Q: The target is the protein component of ribonuclease P from Candidatus Borkfalkia. How can a helical minibinder cover a site that mixes oily side chains with lysines and polar groups?

A: It has to bury the oily parts while leaving the polar ones with partners or water. The structures and outcomes here all come from computation, not experiment.

Q: Here is the target: MYTRLKKNNEFQRLFTRGKKCFSPALIILYMPSDRMRLGVCVSKKHGKSVRRNRIKRLLREAFRRECPLFPRGYSVILIPKQAEEYSLSAFEKSLHSAMTREGLLK

And the 73-residue starting binder: MSEKQRKRRKKLKKKFDKTMRKVGVAFDALEAAKKAVPDSDTEGKKAVLDAQIALVMATVDILNAYQAGLEKI

Structure prediction before any mutation:
């Protein structure tokens, strides 16, 4: 279970002090936290409002599936790479791959 | 990875790090501006919030551009 990042200073902290991992479908920013927190950031370059909202939903679902596998609380920002197509499986795989590489698995 | 690729990555990283330091300064400036706007100035509060959101989105674009640059090397 996770809560959503809401305050601009939470985003600022992750953008400026967070660790950054670049994976096939995602950029992942993360930092230790007392609980799991998620921010999703989708640029206007990814498309119109409806398309961006779909991408956000896919990112949140991918994170929800991987969230129990984190070894402790982290604040995380997910940023999708620009692509023609987006899928839940691609996001889930990219997130899991990043977690493996960064040592973020139970 | 070749010596040329390593030099290109290092140069790109230096530019990225410099840009991210400027982003940090901009975030700090907007937070100070937010605190300076009187609570009664609702239009001012909204303007600062809009600027903070715009900076977040600009930072996202910077990160995507850096990733794209790495892929070209």
């Amino acid at each position: 279970m996770y809560t959503r990042l809401k305050k601009n200073n939470e985003f600022q902290r992750l953008f400026t002090r967070g660790k950054k991992c670049f994976s096939p479908a995602l950029i992942i920013l993360y930092m230790p936290s007392d609980r799991m927190r998620l921010g999703v950031c989708v640029s206007k370059k990814h498309g119109k409002s409806v398309r961006r909202n779909r991408i956000k939903r896919l990112l949140r679902e991918a994170f929800r599936r991987e969230c129990p596998l984190f070894p402790r609380g982290y604040s995380v920002i997910l940023i999708p790479k620009q692509a023609e197509e987006y899928s839940l499986s691609a996001f889930e795989k990219s997130l899991h791959s990043a977690m493996t590489r960064e040592g973020l698995l139970k | 990875m070749s010596e040329k690729q390593r030099k290109r990555r290092k140069k790109l990283k230096k530019k990225f790090d410099k840009t991210m330091r400027k982003v940090g300064v901009a975030f700090d400036a907007l937070e100070a501006a937010k605190k300076a706007v009187p609570d009664s100035d609702t239009e001012g509060k909204k303007a600062v919030l809009d600027a903070q959101i715009a900076l977040v989105m600009a930072t996202v674009d910077i990160l995507n551009a850096y990733q794209a640059g790495l892929e070209k090397i």

Each round compares one swap in the binder with the baseline, the best design so far. How does D61Y look for binding?

A: Very poor; predicted binding deteriorates sharply. D61, on helix 2, hydrogen-bonds to target S43, whereas tyrosine yields no reliable pose. Its ring may be too bulky there.

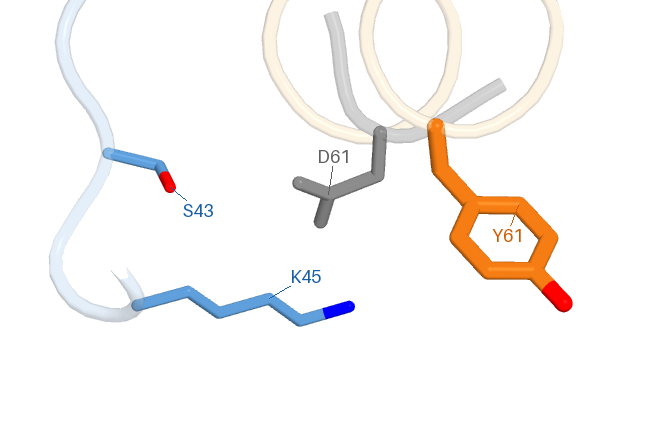
D61Y near target S43 and K45, with the old side chain gray, the new one orange and target residues blue. Each close-up shows one of several predicted models, with close polar atoms joined by dashes; the text goes by what most predictions agree on, which may be fewer bonds.

Q: Is F27M worse at binding than the baseline?

A: Yes, far worse in the model. F27, on helix 1, rests against target Q12 and F15; methionine keeps only Q12. Hydrogen bonds from binder D28 to target Q12 and binder Q52 to target N8 also vanish, so the rigid ring probably steadies its surroundings.

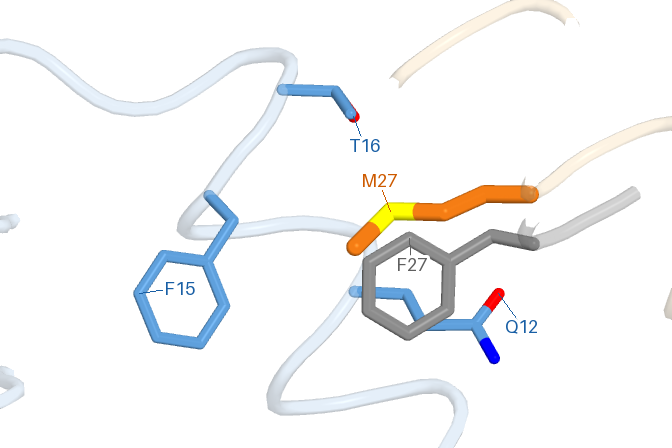
F27M beside target Q12, F15 and T16.

Q: How does T59F stack up against the baseline?

A: Far behind it, by prediction. T59, on helix 2, touches target F15. With phenylalanine no trustworthy complex emerges, suggesting too little room for a ring.

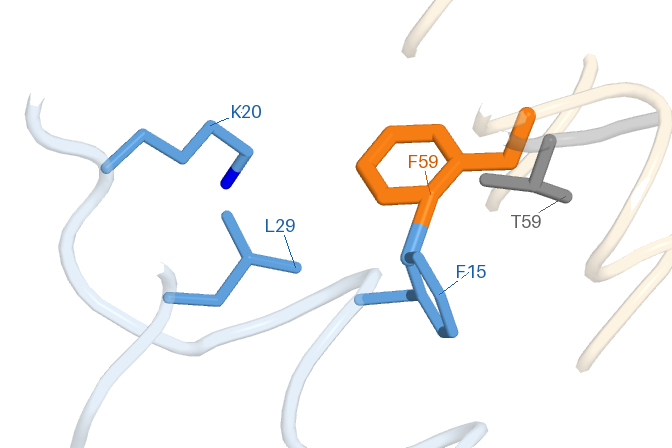
T59F with target F15, K20 and L29.

Q: What verdict would you give T59S?

A: Unfavourable; expected binding goes down. Serine still reaches target F15, but lacks the methyl group that presumably helps threonine fill the space.

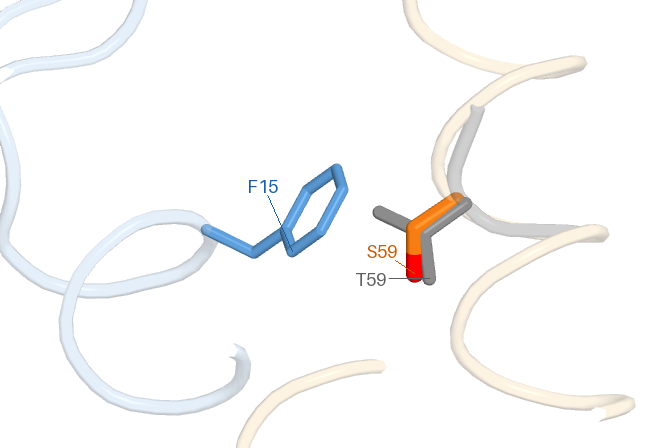
T59S next to target F15.

Q: Does E71P compromise binding?

A: Yes, severely, as modelled. E71, late in helix 2, forms a salt bridge with target K81. Proline makes no lasting contact and may distort the helix, although binder L70 now meets target F22.

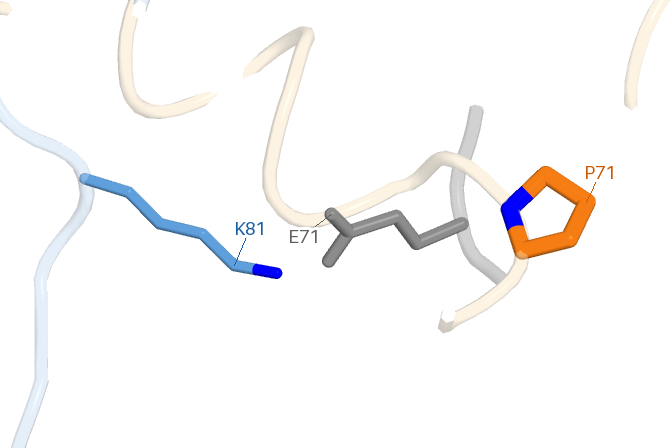
E71P and target K81.

Q: Is E71A an upgrade?

A: No, a predicted downgrade, though milder than proline. The bridge to target K81 goes again, as does a hydrogen bond from binder Q67 to the target's S23 backbone. Since alanine suits helices, the charge itself seems to matter.

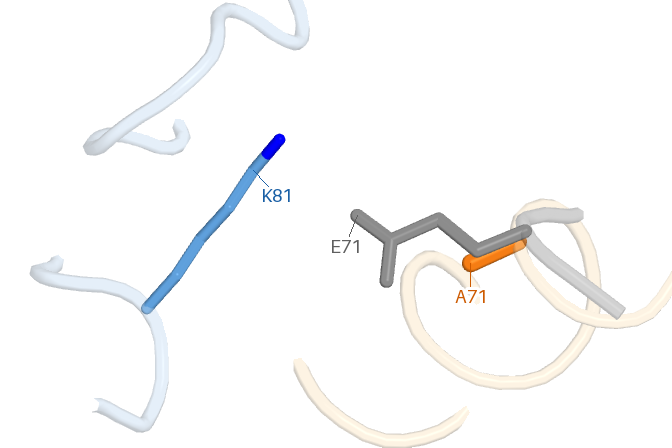
E71A facing target K81.

Q: How does V60A look?

A: Promising: computed binding improves, making this the baseline. V60, on helix 2, contacts target F15, C41, S43 and I79; alanine keeps only C41 and I79. But binder V56, M57 and L63 gain contacts with target F11, C41 and I79 respectively. A smaller side chain may let the helix settle closer.

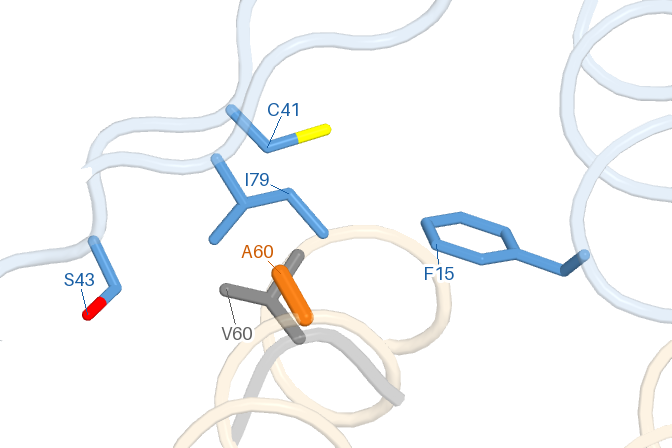
V60A among target F15, C41, S43 and I79.

Q: Is F27L worse than this baseline?

A: Yes, it is predicted to be much worse. Where phenylalanine lies against target Q12 and F15, leucine gives no dependable pose. Taken with methionine, this suggests that the position needs a flat aromatic face, beyond being oily.

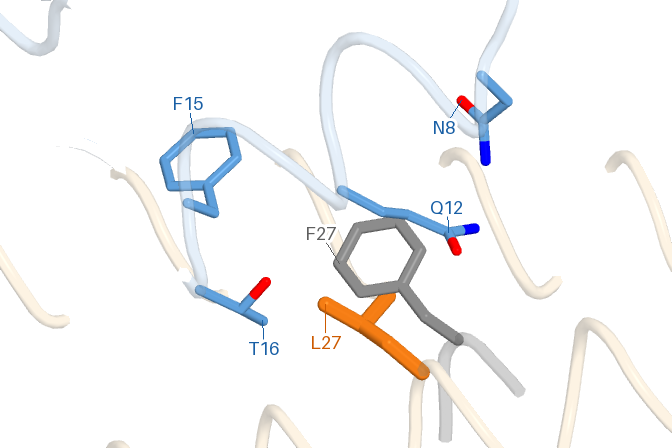
F27L near target N8, Q12, F15 and T16.

Q: Where does E31K stand against the baseline?

A: Ahead of it in predicted binding, so it is carried forward with V60A. E31, on helix 1, has no stable partner, and lysine only grazes target N9. Binder F27 gains contact with target N8, while binder Q52 loses its hydrogen bond there. These contacts don't clearly explain the gain.

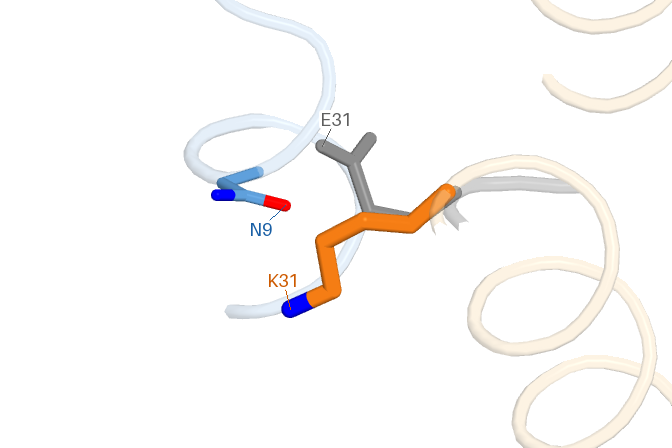
E31K beside target N9.

Q: What is the verdict on Q52L?

A: Unfavourable; modelled binding drops. Both side chains touch target N8 from helix 2, but binder F27 shifts its contact from N8 to target F11, and the binder's G24 backbone bonds to target Q12. An oily group may be a poor neighbour for N8's amide.

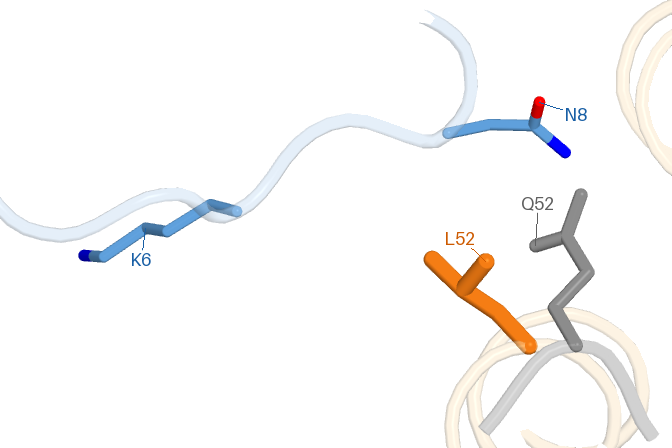
Q52L with target K6 and N8.

Q: Does N64L compromise binding?

A: No, it is expected to match the baseline, which stays. N64, on helix 2, hydrogen-bonds to the target's P80 backbone. Leucine instead leans on target I27, I79 and K81, plausibly repaying the lost bond with nonpolar contact.

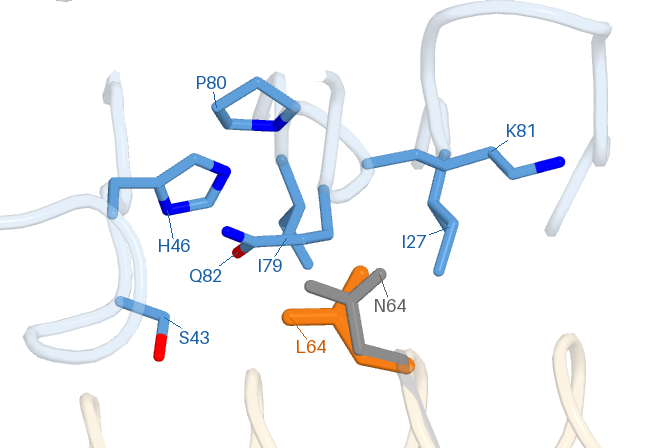
N64L near target I27, I79, P80 and K81.

Q: Is T59I an upgrade?

A: No, a large predicted downgrade. Isoleucine still touches target F15, but binder M20, A60 and L63 lose contact with target F15, C41 and I79 respectively. It may wedge the surfaces apart. With larger and smaller replacements both behind, threonine looks closely fitted.

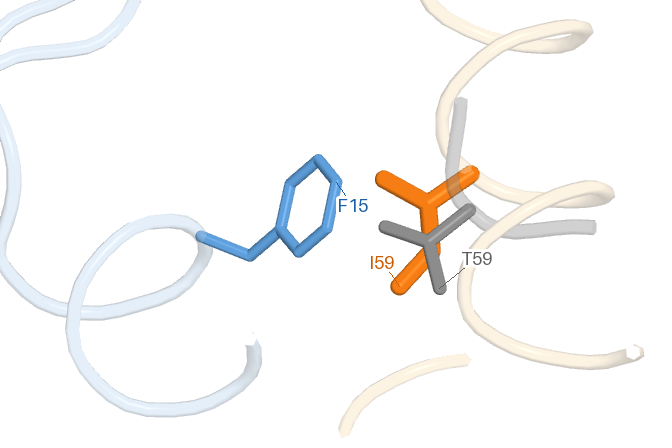
T59I against target F15.

Q: How does V56R look for binding?

A: Promising: binding is predicted to improve, and it joins the baseline. V56, on helix 2, contacts target F11 and F15. Arginine keeps both and adds a hydrogen bond to target N8, though binder A60 and L63 lose touch with target C41 and I79. Its long stem and polar tip seem suited to this mixed patch.

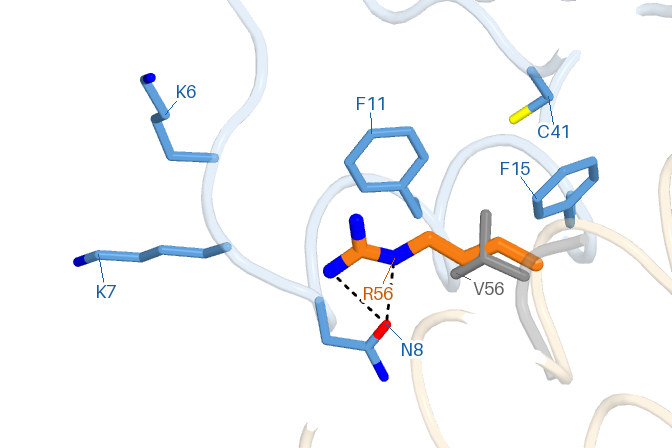
V56R with target N8, F11 and F15.

Q: Is Q67K worse than the baseline?

A: Yes, far worse by computation. Q67, on helix 2, lies against target F22 and K81. Lysine keeps F22 and bonds to the target's S23 backbone, but brings positive charge close to K81, a likely repulsion. Binder R56 also loses its bond to target N8.

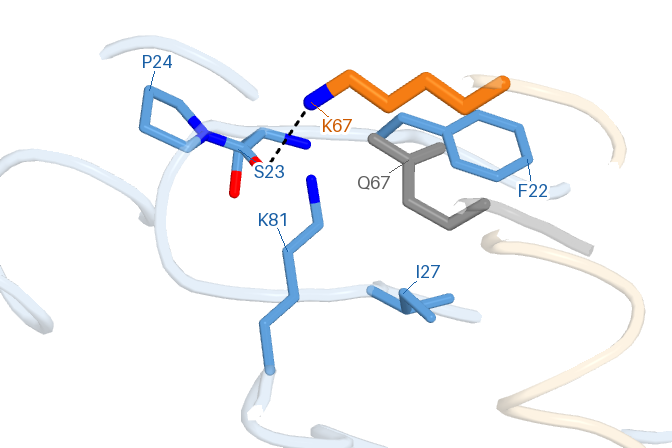
Q67K near target F22, S23 and K81.

Q: How does N64L stack up now that R56 is present?

A: Roughly level again in the prediction, so N64 stays. Asparagine touches target I27 and bonds to the P80 backbone; leucine gives up that bond and contacts target I27, I79 and K81. The trade again appears even.

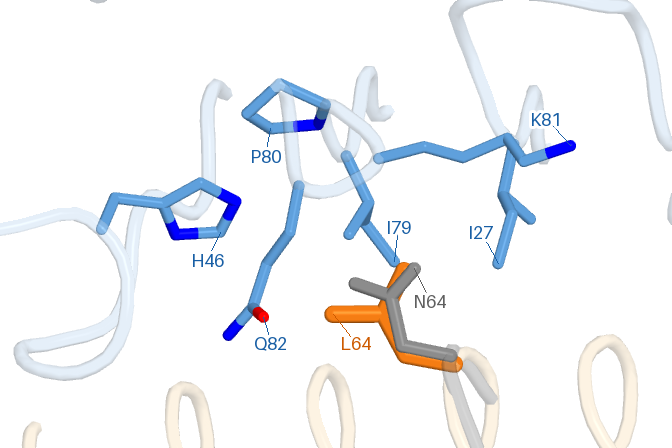
N64L among target I27, I79, P80 and K81.

Q: What verdict would you give D28N?

A: Neutral; computed binding is flat, and the baseline stands. Both residues hydrogen-bond from helix 1 to target Q12, so the negative charge seems dispensable.

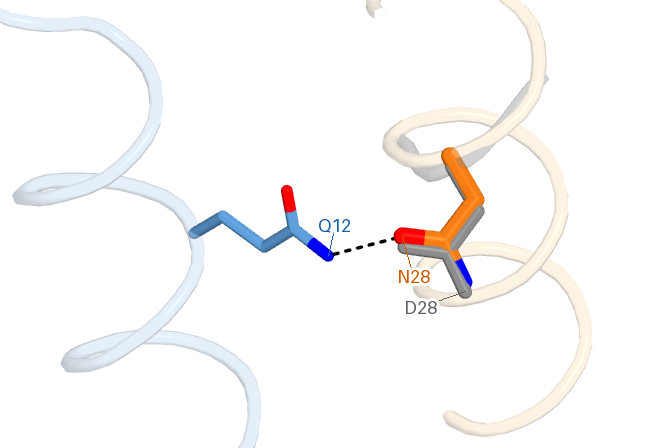
D28N facing target Q12.

Q: Does R56T compromise binding?

A: Yes, the model says it does. Threonine retains the hydrogen bond to target N8 and the contacts with F11 and F15, so the partners alone don't explain the loss. Arginine, longer than either threonine or valine, may cover the patch more fully.

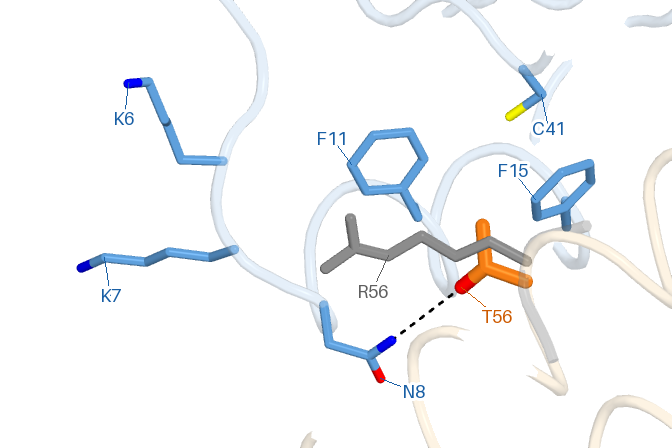
R56T beside target N8, F11 and F15.

Q: Is Q52S an upgrade?

A: No, more of a predicted sidegrade, and it isn't kept. Serine preserves glutamine's contact with target N8 and adds a hydrogen bond, without a clear benefit. Given the leucine result, polarity may matter more here than length.

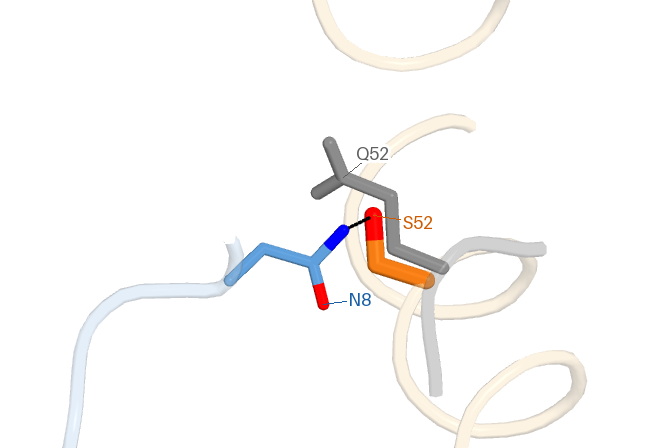
Q52S next to target N8.

Q: How does L63A look?

A: Poor; expected binding deteriorates. L63, on helix 2, nestles against target F15, K20 and L29. Alanine merely brushes target F22, I27 and I79, and binder R56 loses contact with target F15. Shortening the leucine probably leaves a gap in the oily centre.

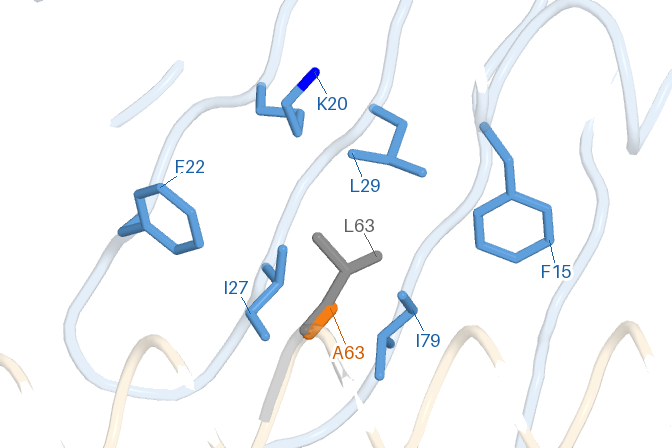
L63A with target F15, K20, F22, I27, L29 and I79.

Q: Which design comes out best overall?

A: The one carrying E31K/V56R/V60A, predicted to bind far better than the start, with a confidently modelled interface: MSEKQRKRRKKLKKKFDKTMRKVGVAFDALKAAKKAVPDSDTEGKKAVLDAQIALRMATADILNAYQAGLEKI

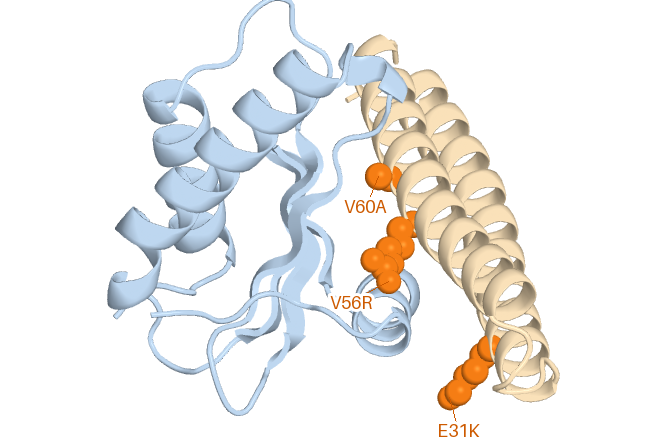
The final complex, with the target pale blue, the binder pale orange and the side chains that differ from the start as orange spheres.

Q: What does this target want from a binder?

A: The predictions favor a close fit around target F15: from the binder, an aromatic F27, a threonine at 59, leucine's bulk at 63 and a small A60 by target I79. They favor a long R56 spanning target F11, F15 and N8, and lysine over glutamate at 31, for unclear reasons.

Around that centre they favor polar partners: binder D61 for target S43, E71 for K81, aspartate or asparagine at 28 for Q12, and glutamine or serine at 52 for N8. Binder position 64 accepts asparagine or leucine. They argue against added bulk at binder positions 59 to 61, replacing the ring at 27, shrinking 56 or 63, and losing the acid or adding a lysine beside target K81.